The target is a GmrSD restriction endonucleases N-terminal domain-containing protein from Nostocaceae, possibly a single domain of it.

Target sequence: MMTDDEINAKYESAQDRLIQEIDRIKLPALVEKIRSNPNYMVIDNESQSVGNWNNVKKSKLMESFIINFPVMPIVLYERSDHTHEVIDGKQRLKAIVDFYTNQLVLSGLEVKTELNGCTYATLPYHAKKVLNHRSLSLITIMPSEDASPEEIAKIIEIIAERLN

Starting minibinder sequence: SRNEWNKELAKHLADLMEKYAKKGNTQVFIKLFSFFRAIMREVDPDDEEAKRIRERAAELYEKMLNQ

Backbone model:
Amino acid sequence: MMTDDEINAKYESAQDRLIQEIDRIKLPALVEKIRSNPNYMVIDNESQSVGNWNNVKKSKLMESFIINFPVMPIVLYERSDHTHEVIDGKQRLKAIVDFYTNQLVLSGLEVKTELNGCTYATLPYHAKKVLNHRSLSLITIMPSEDASPEEIAKIIEIIAERLN
Amino acid sequence: SRNEWNKELAKHLADLMEKYAKKGNTQVFIKLFSFFRAIMREVDPDDEEAKRIRERAAELYEKMLNQ
């Protein structure tokens, strides 16, 4: 078993193999960026049957923003051309875009039941104002220059397991 | 080179995708596939080894869908 001194020595020589940045963005600004620049975030429109959200689940996400309930960050992988691949949170992003573009009619809400049947356009003024001031956290990751492919693959495996 | 680095990473990710496909763990598989696609966008599309890596990943994805 390693001693404390042996363990500590590993941290003195270690370099991070994964770089991450954490940002927050207000929902209207996020939607505008996604819509105005198709390369900003790659959100596939191809059929992806696993994990697709129904309208009730999308609606409850929008309710969560309105009542200020915690929403998990979106995890992005940044490519060298500064475009982003969505690693976790594709359905959350789709729900937000669908609502802001009036593609989603709120349904199945259990807390703000008065909002059932609303779209973004018909949302009462104060609810819309509250929603527009909410932010979503974005975690952007990329490998450091010093990391080996094998080291990064192991880290990606851990991330994939832990983001469930 | 960066192309070779990315190809090596992609091969490791495909190995992981196969591991989790065999386990039937769809959620981890899908996340690994997302990383794989991100990496492969930076790899030369005309690279013959990369074409084989993409074919392998596509076969694994199809198997996962047909579970």

However plausible they look, all structures and binding effects here are computed predictions, not measurements.

The first candidate substitutes L65→R in the binder's third helix, and the predicted interface is about as stable as before. Leucine only grazes the target's S49, while the longer arginine reaches V50. That peripheral contact seems to add little, so the starting sequence remains the working design.

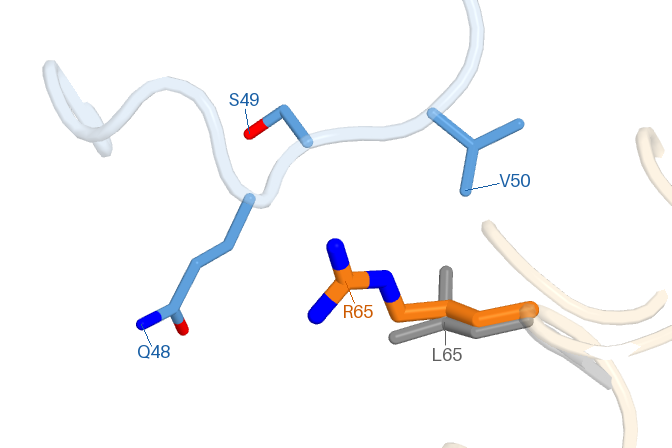
L65→R near target Q48, S49 and V50, with the old side chain gray, the new one orange and target residues blue. Here and below, any dashes link polar atoms that lie close in one sampled model; only those that persist from model to model count as bonds in the text.

With T26→I, Q27→L and R37→W together in the second helix, the modelled complex seems just as tightly bound. I26 keeps threonine's contact with target V50, and L27 rests more fully against target N164. W37 gives up arginine's salt bridges to target D44 and E85 and finds no steady partner, but also removes a positive charge near target K90. Gains and losses may cancel, and none of the substitutions is kept.

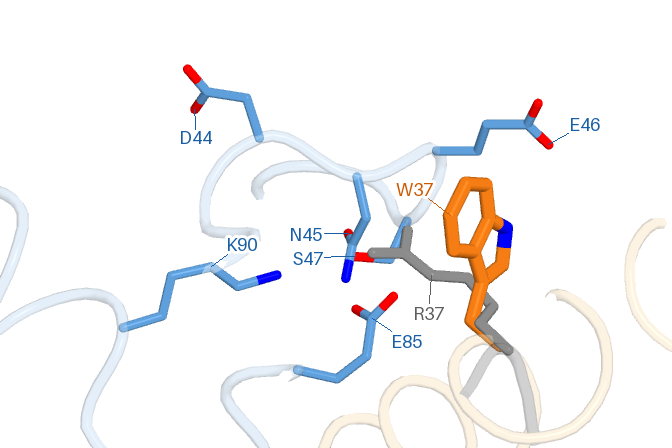
R37→W with the surrounding target residues, including D44, E85 and K90.

Computed for R37→K alone: essentially unaltered binding. Lysine keeps the salt bridge to target D44 and stays near K90, but loses E85. That pairing appears dispensable, though the working design retains arginine.

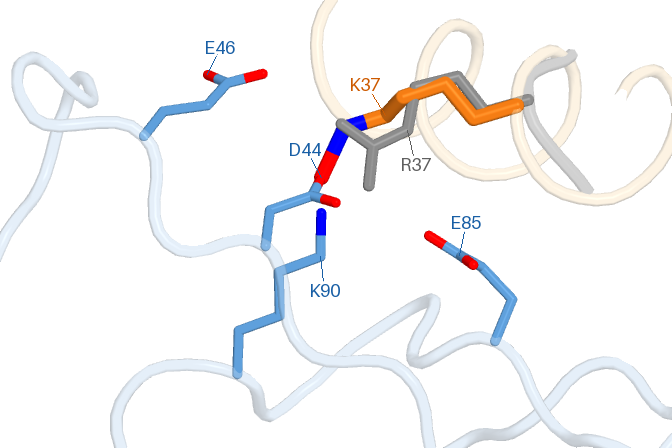
R37→K near target D44, E85 and K90.

With K19→G applied to the first helix, predicted binding is maintained. The salt bridge to target E157 disappears, while binder L13 and L32 gain contacts with target A153 and I156. Either these compensate or the bridge is worth little, as is common for charge pairs open to water. K19 stays.

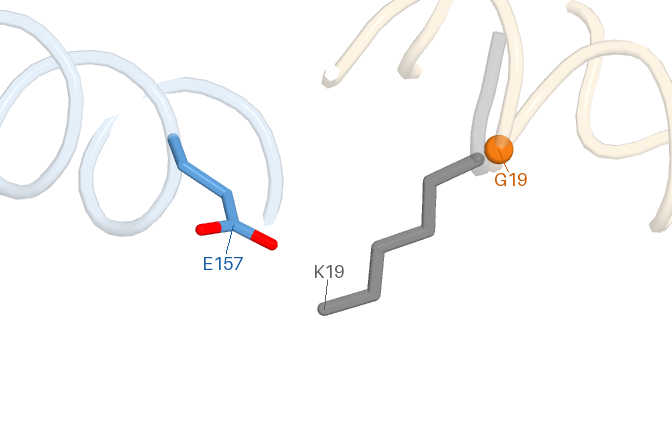
K19→G beside target E157.

After Q27→H, the modelled interface is plausibly as stable as before. Histidine, like glutamine, only brushes the target's terminal N164, and binder K31 loses its hydrogen bond to that residue. The substitution offers no apparent advantage and is dropped.

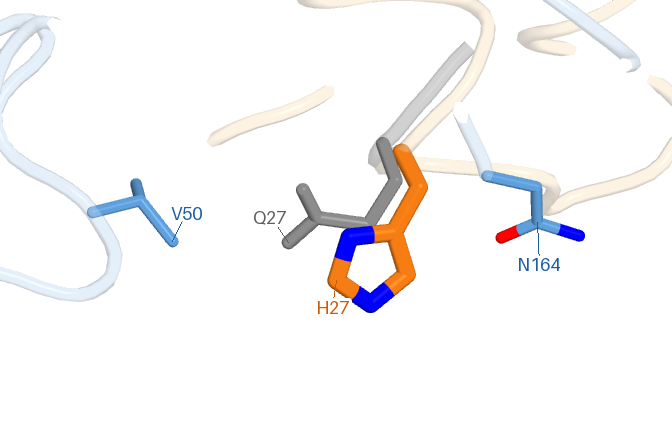
Q27→H near target V50 and N164.

With H12→L, the complex is predicted to be more tightly bound. Both side chains lie against target P149, E150 and A153, so what changes is the chemistry of the contact. Proline and alanine offer a nonpolar surface that probably suits leucine better than a polar imidazole ring. Nearby, binder L9 now reaches target I156, while in the second helix R41 loses its salt bridge to target E85. This candidate becomes the working design.

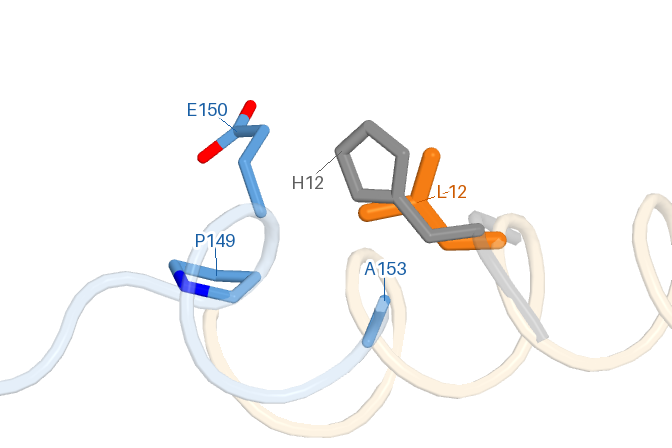
H12→L against target P149, E150 and A153.

The calculation for Q27→D gives about the same binding. Aspartate touches target N164, as glutamine does in the working design. Position 27 seems fairly indifferent to side-chain chemistry, and glutamine remains.

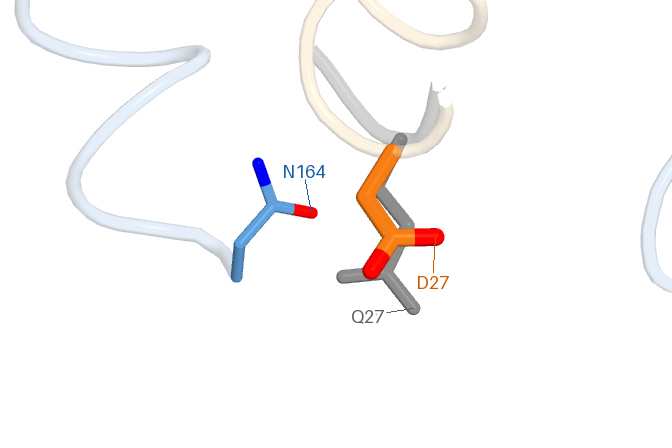
Q27→D beside target N164.

Once R41→G is applied, predicted binding is enhanced. The binder's arginine lay against target R79, bringing positive charges together, whereas glycine hardly meets it. The backbone of binder R37 now accepts a hydrogen bond from R79, although its side chain loses the bridge to target D44. Relief of repulsion and crowding is a likely explanation, and G41 joins the working design.

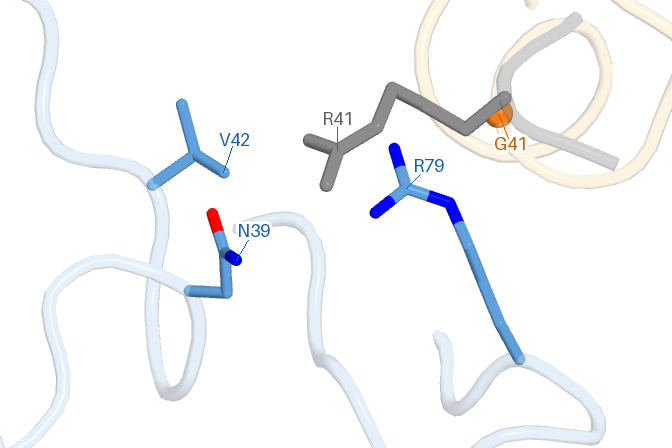
R41→G near target N39, V42 and R79.

The next candidate combines L13→I, A38→G and I39→T, and its predicted interface is more stable. I13 preserves leucine's contact with target I156. G38 gives up alanine's contacts with target Y77 and E85 but keeps its backbone hydrogen bond to R79, and T39 only skims Y77, where isoleucine rested. Binder S34 gains a hydrogen bond to the backbone of target V86. Smaller side chains may let the second helix settle against the target's strands, but no single substitution can be credited. All three are carried forward.

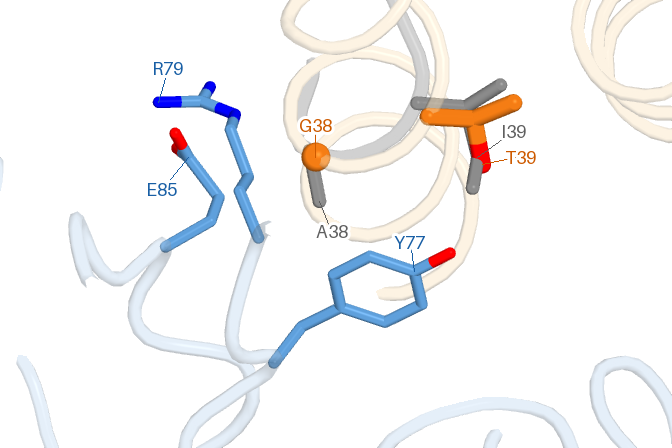
A38→G and I39→T facing target Y77, R79 and E85.

With L32→F, S34→I and F35→I, the modelled complex seems far more loosely bound. F32 extends from target A160 to I156 and E157, while binder L9 and I13 lose touch with I156. I34 cannot make serine's hydrogen bonds to target V86 and K90. I35 retains target I87 and I156 but no longer reaches Y77, I141 or I159. A poorly filled hydrophobic pocket, lost hydrogen bonds and crowding could each contribute, and the set is discarded.

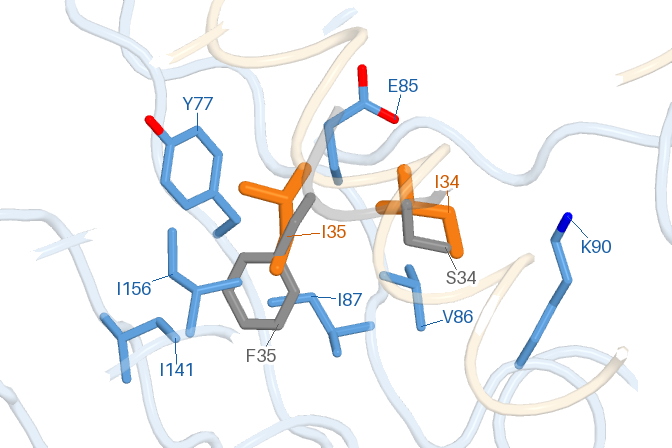
F35→I and S34→I among target Y77, V86, I87, K90, I141 and I156.

Computed for T39→A: little change in binding. Alanine, like threonine, makes only glancing contact with target Y77, which suggests that the hydroxyl group is not needed. The working design keeps T39.

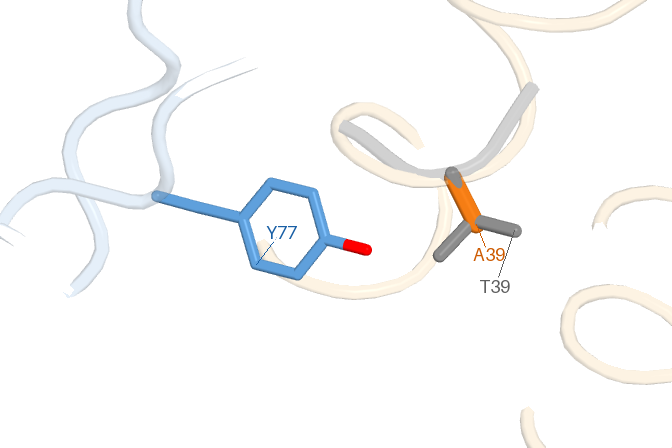
T39→A beside target Y77.

With K19→V applied, predicted binding is greatly reduced. The salt bridge to target E157 goes and the binder shifts position, with its W5 losing target P143 and A147 and its I30 losing V50. Glycine removed the same bridge without a penalty in an earlier working design, so the missing charge pair is not a sufficient explanation. The local contacts do not reveal why valine moves the binder. Lysine is retained.

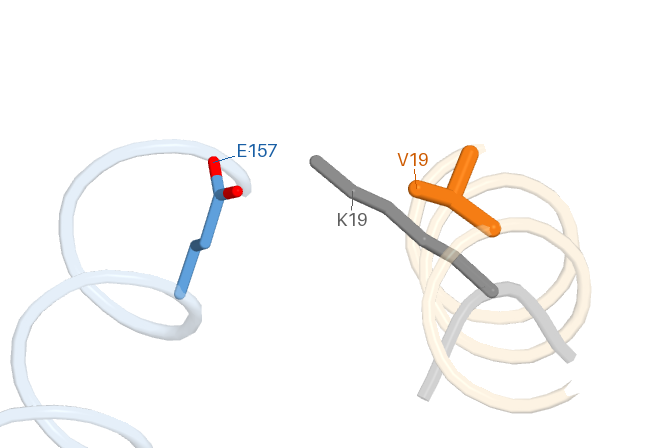
K19→V beside target E157.

The interface after E62→Q is predicted to be as stable as before. Neither side chain makes a steady contact with the target from this position in the third helix, so the charge probably matters little. The substitution is not adopted.

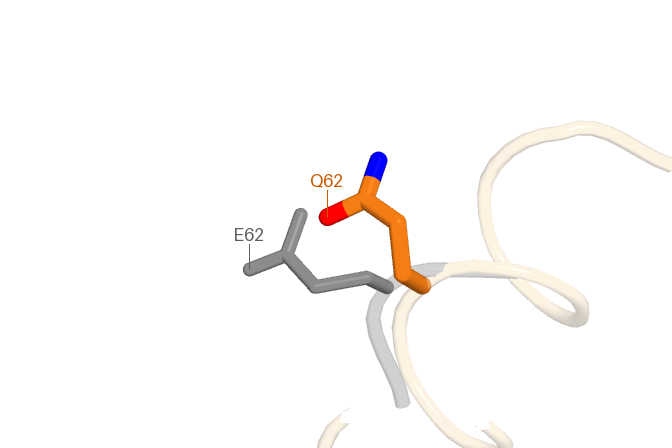
E62→Q, with no target residue close enough to be drawn.

With L12→W, K19→H and E42→L, the complex is expected to be much more loosely bound. W12 meets the same target residues as leucine, only with more bulk, and H19 loses the bridge to target E157. L42 trades glutamate's contact with target R79 and hydrogen bonds to S80 for a contact with D81, an acidic partner ill suited to leucine. Binder W5 again loses target P143 and A147. The individual effects cannot be separated, and the working design stands.

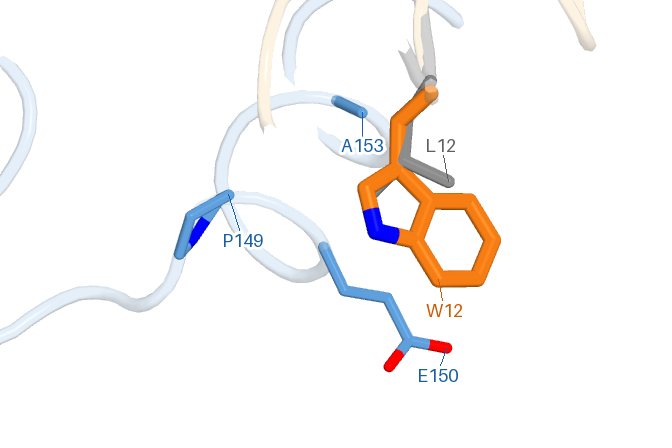
L12→W against target P149, E150 and A153.

Computed for F35→L: weaker binding to the target. Leucine still touches target Y77, I87 and I156 but falls short of I141 and I159, as isoleucine did. Because this substitution comes alone, it is more direct evidence that the pocket needs the reach of the aromatic ring as well as its hydrophobicity. F35 stays.

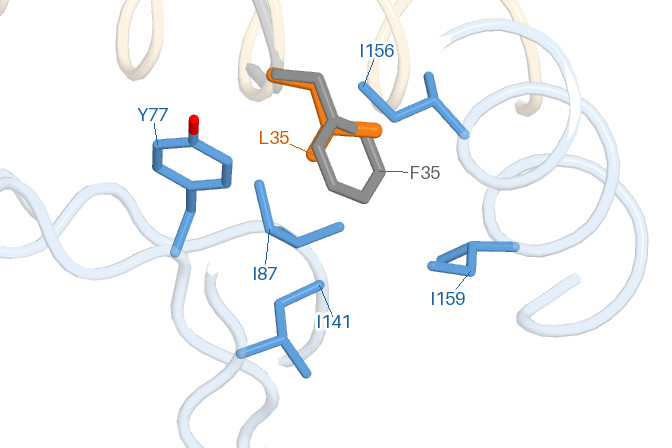
F35→L among target Y77, I87, I141, I156 and I159.

With L9→M, E42→L and Y61→V applied, predicted binding is sharply reduced. M9 keeps target P149 and I152 but loses A153 and I156. L42 again exchanges target R79 and S80 for D81, and V61 cannot make tyrosine's hydrogen bond to the backbone of target Q48. Binder W5 also loses target P143, A147 and S148. Both candidates containing E42→L fare poorly, which casts suspicion on it, but it is never tested alone. These substitutions are left out.

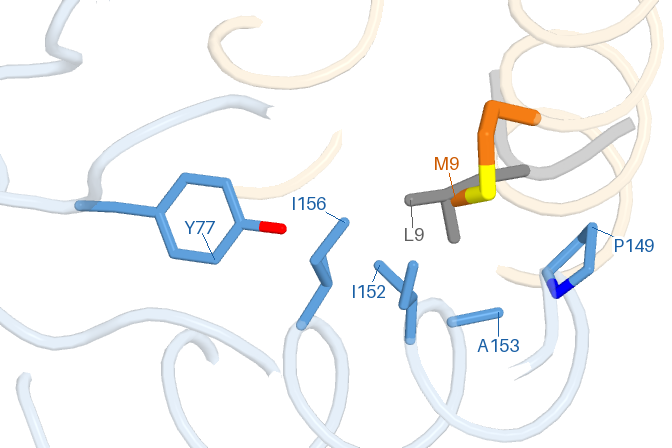
L9→M near target Y77, P149, I152, A153 and I156.

The best design overall therefore carries H12→L, L13→I, A38→G, I39→T and R41→G. It is predicted to bind far better than the starting design, with a confidently modelled interface.

Final sequence: SRNEWNKELAKLIADLMEKYAKKGNTQVFIKLFSFFRGTMGEVDPDDEEAKRIRERAAELYEKMLNQ

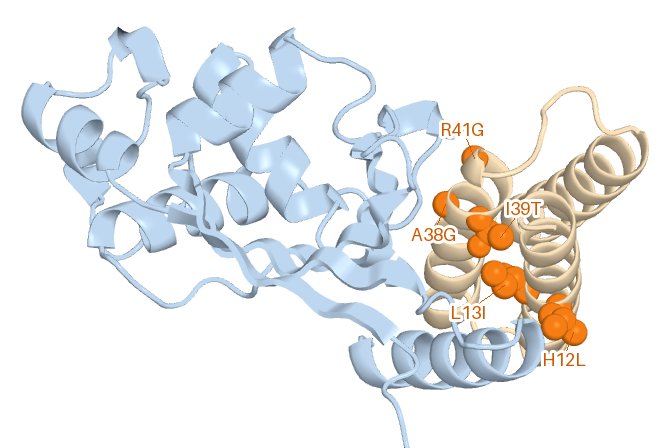
The whole final complex, with the target pale blue, the binder pale orange and the side chains that differ from the start as orange spheres.

Against this target, the predictions favor a binder whose first helix lays nonpolar side chains along the target helix running from P149 past I156. Binder W5, L9, L12 and I13 supply that surface, with leucine preferred to histidine at position 12, and Y20 adds hydrogen bonds to target E157 and E161. In the second helix, the predictions favor aromatic F35, which spans target Y77, I87, I141, I156 and I159. They also favor small residues facing the target's strands: glycine at 41 and, as part of a combined change, glycine at 38 and threonine at 39, where alanine does about as well.

The hydrogen bonds of binder S34, E42 and Y61 look worth preserving, though they were only altered alongside other substitutions. Binder positions 27, 37, 62 and 65 tolerate the replacements tried, and the salt bridges probed appear less important than good nonpolar fit. The predictions argue against a positive side chain at 41 beside target R79, a smaller aliphatic residue at 35, valine at 19, and changes that loosen the hold of binder W5 on the target's P143–S148 segment.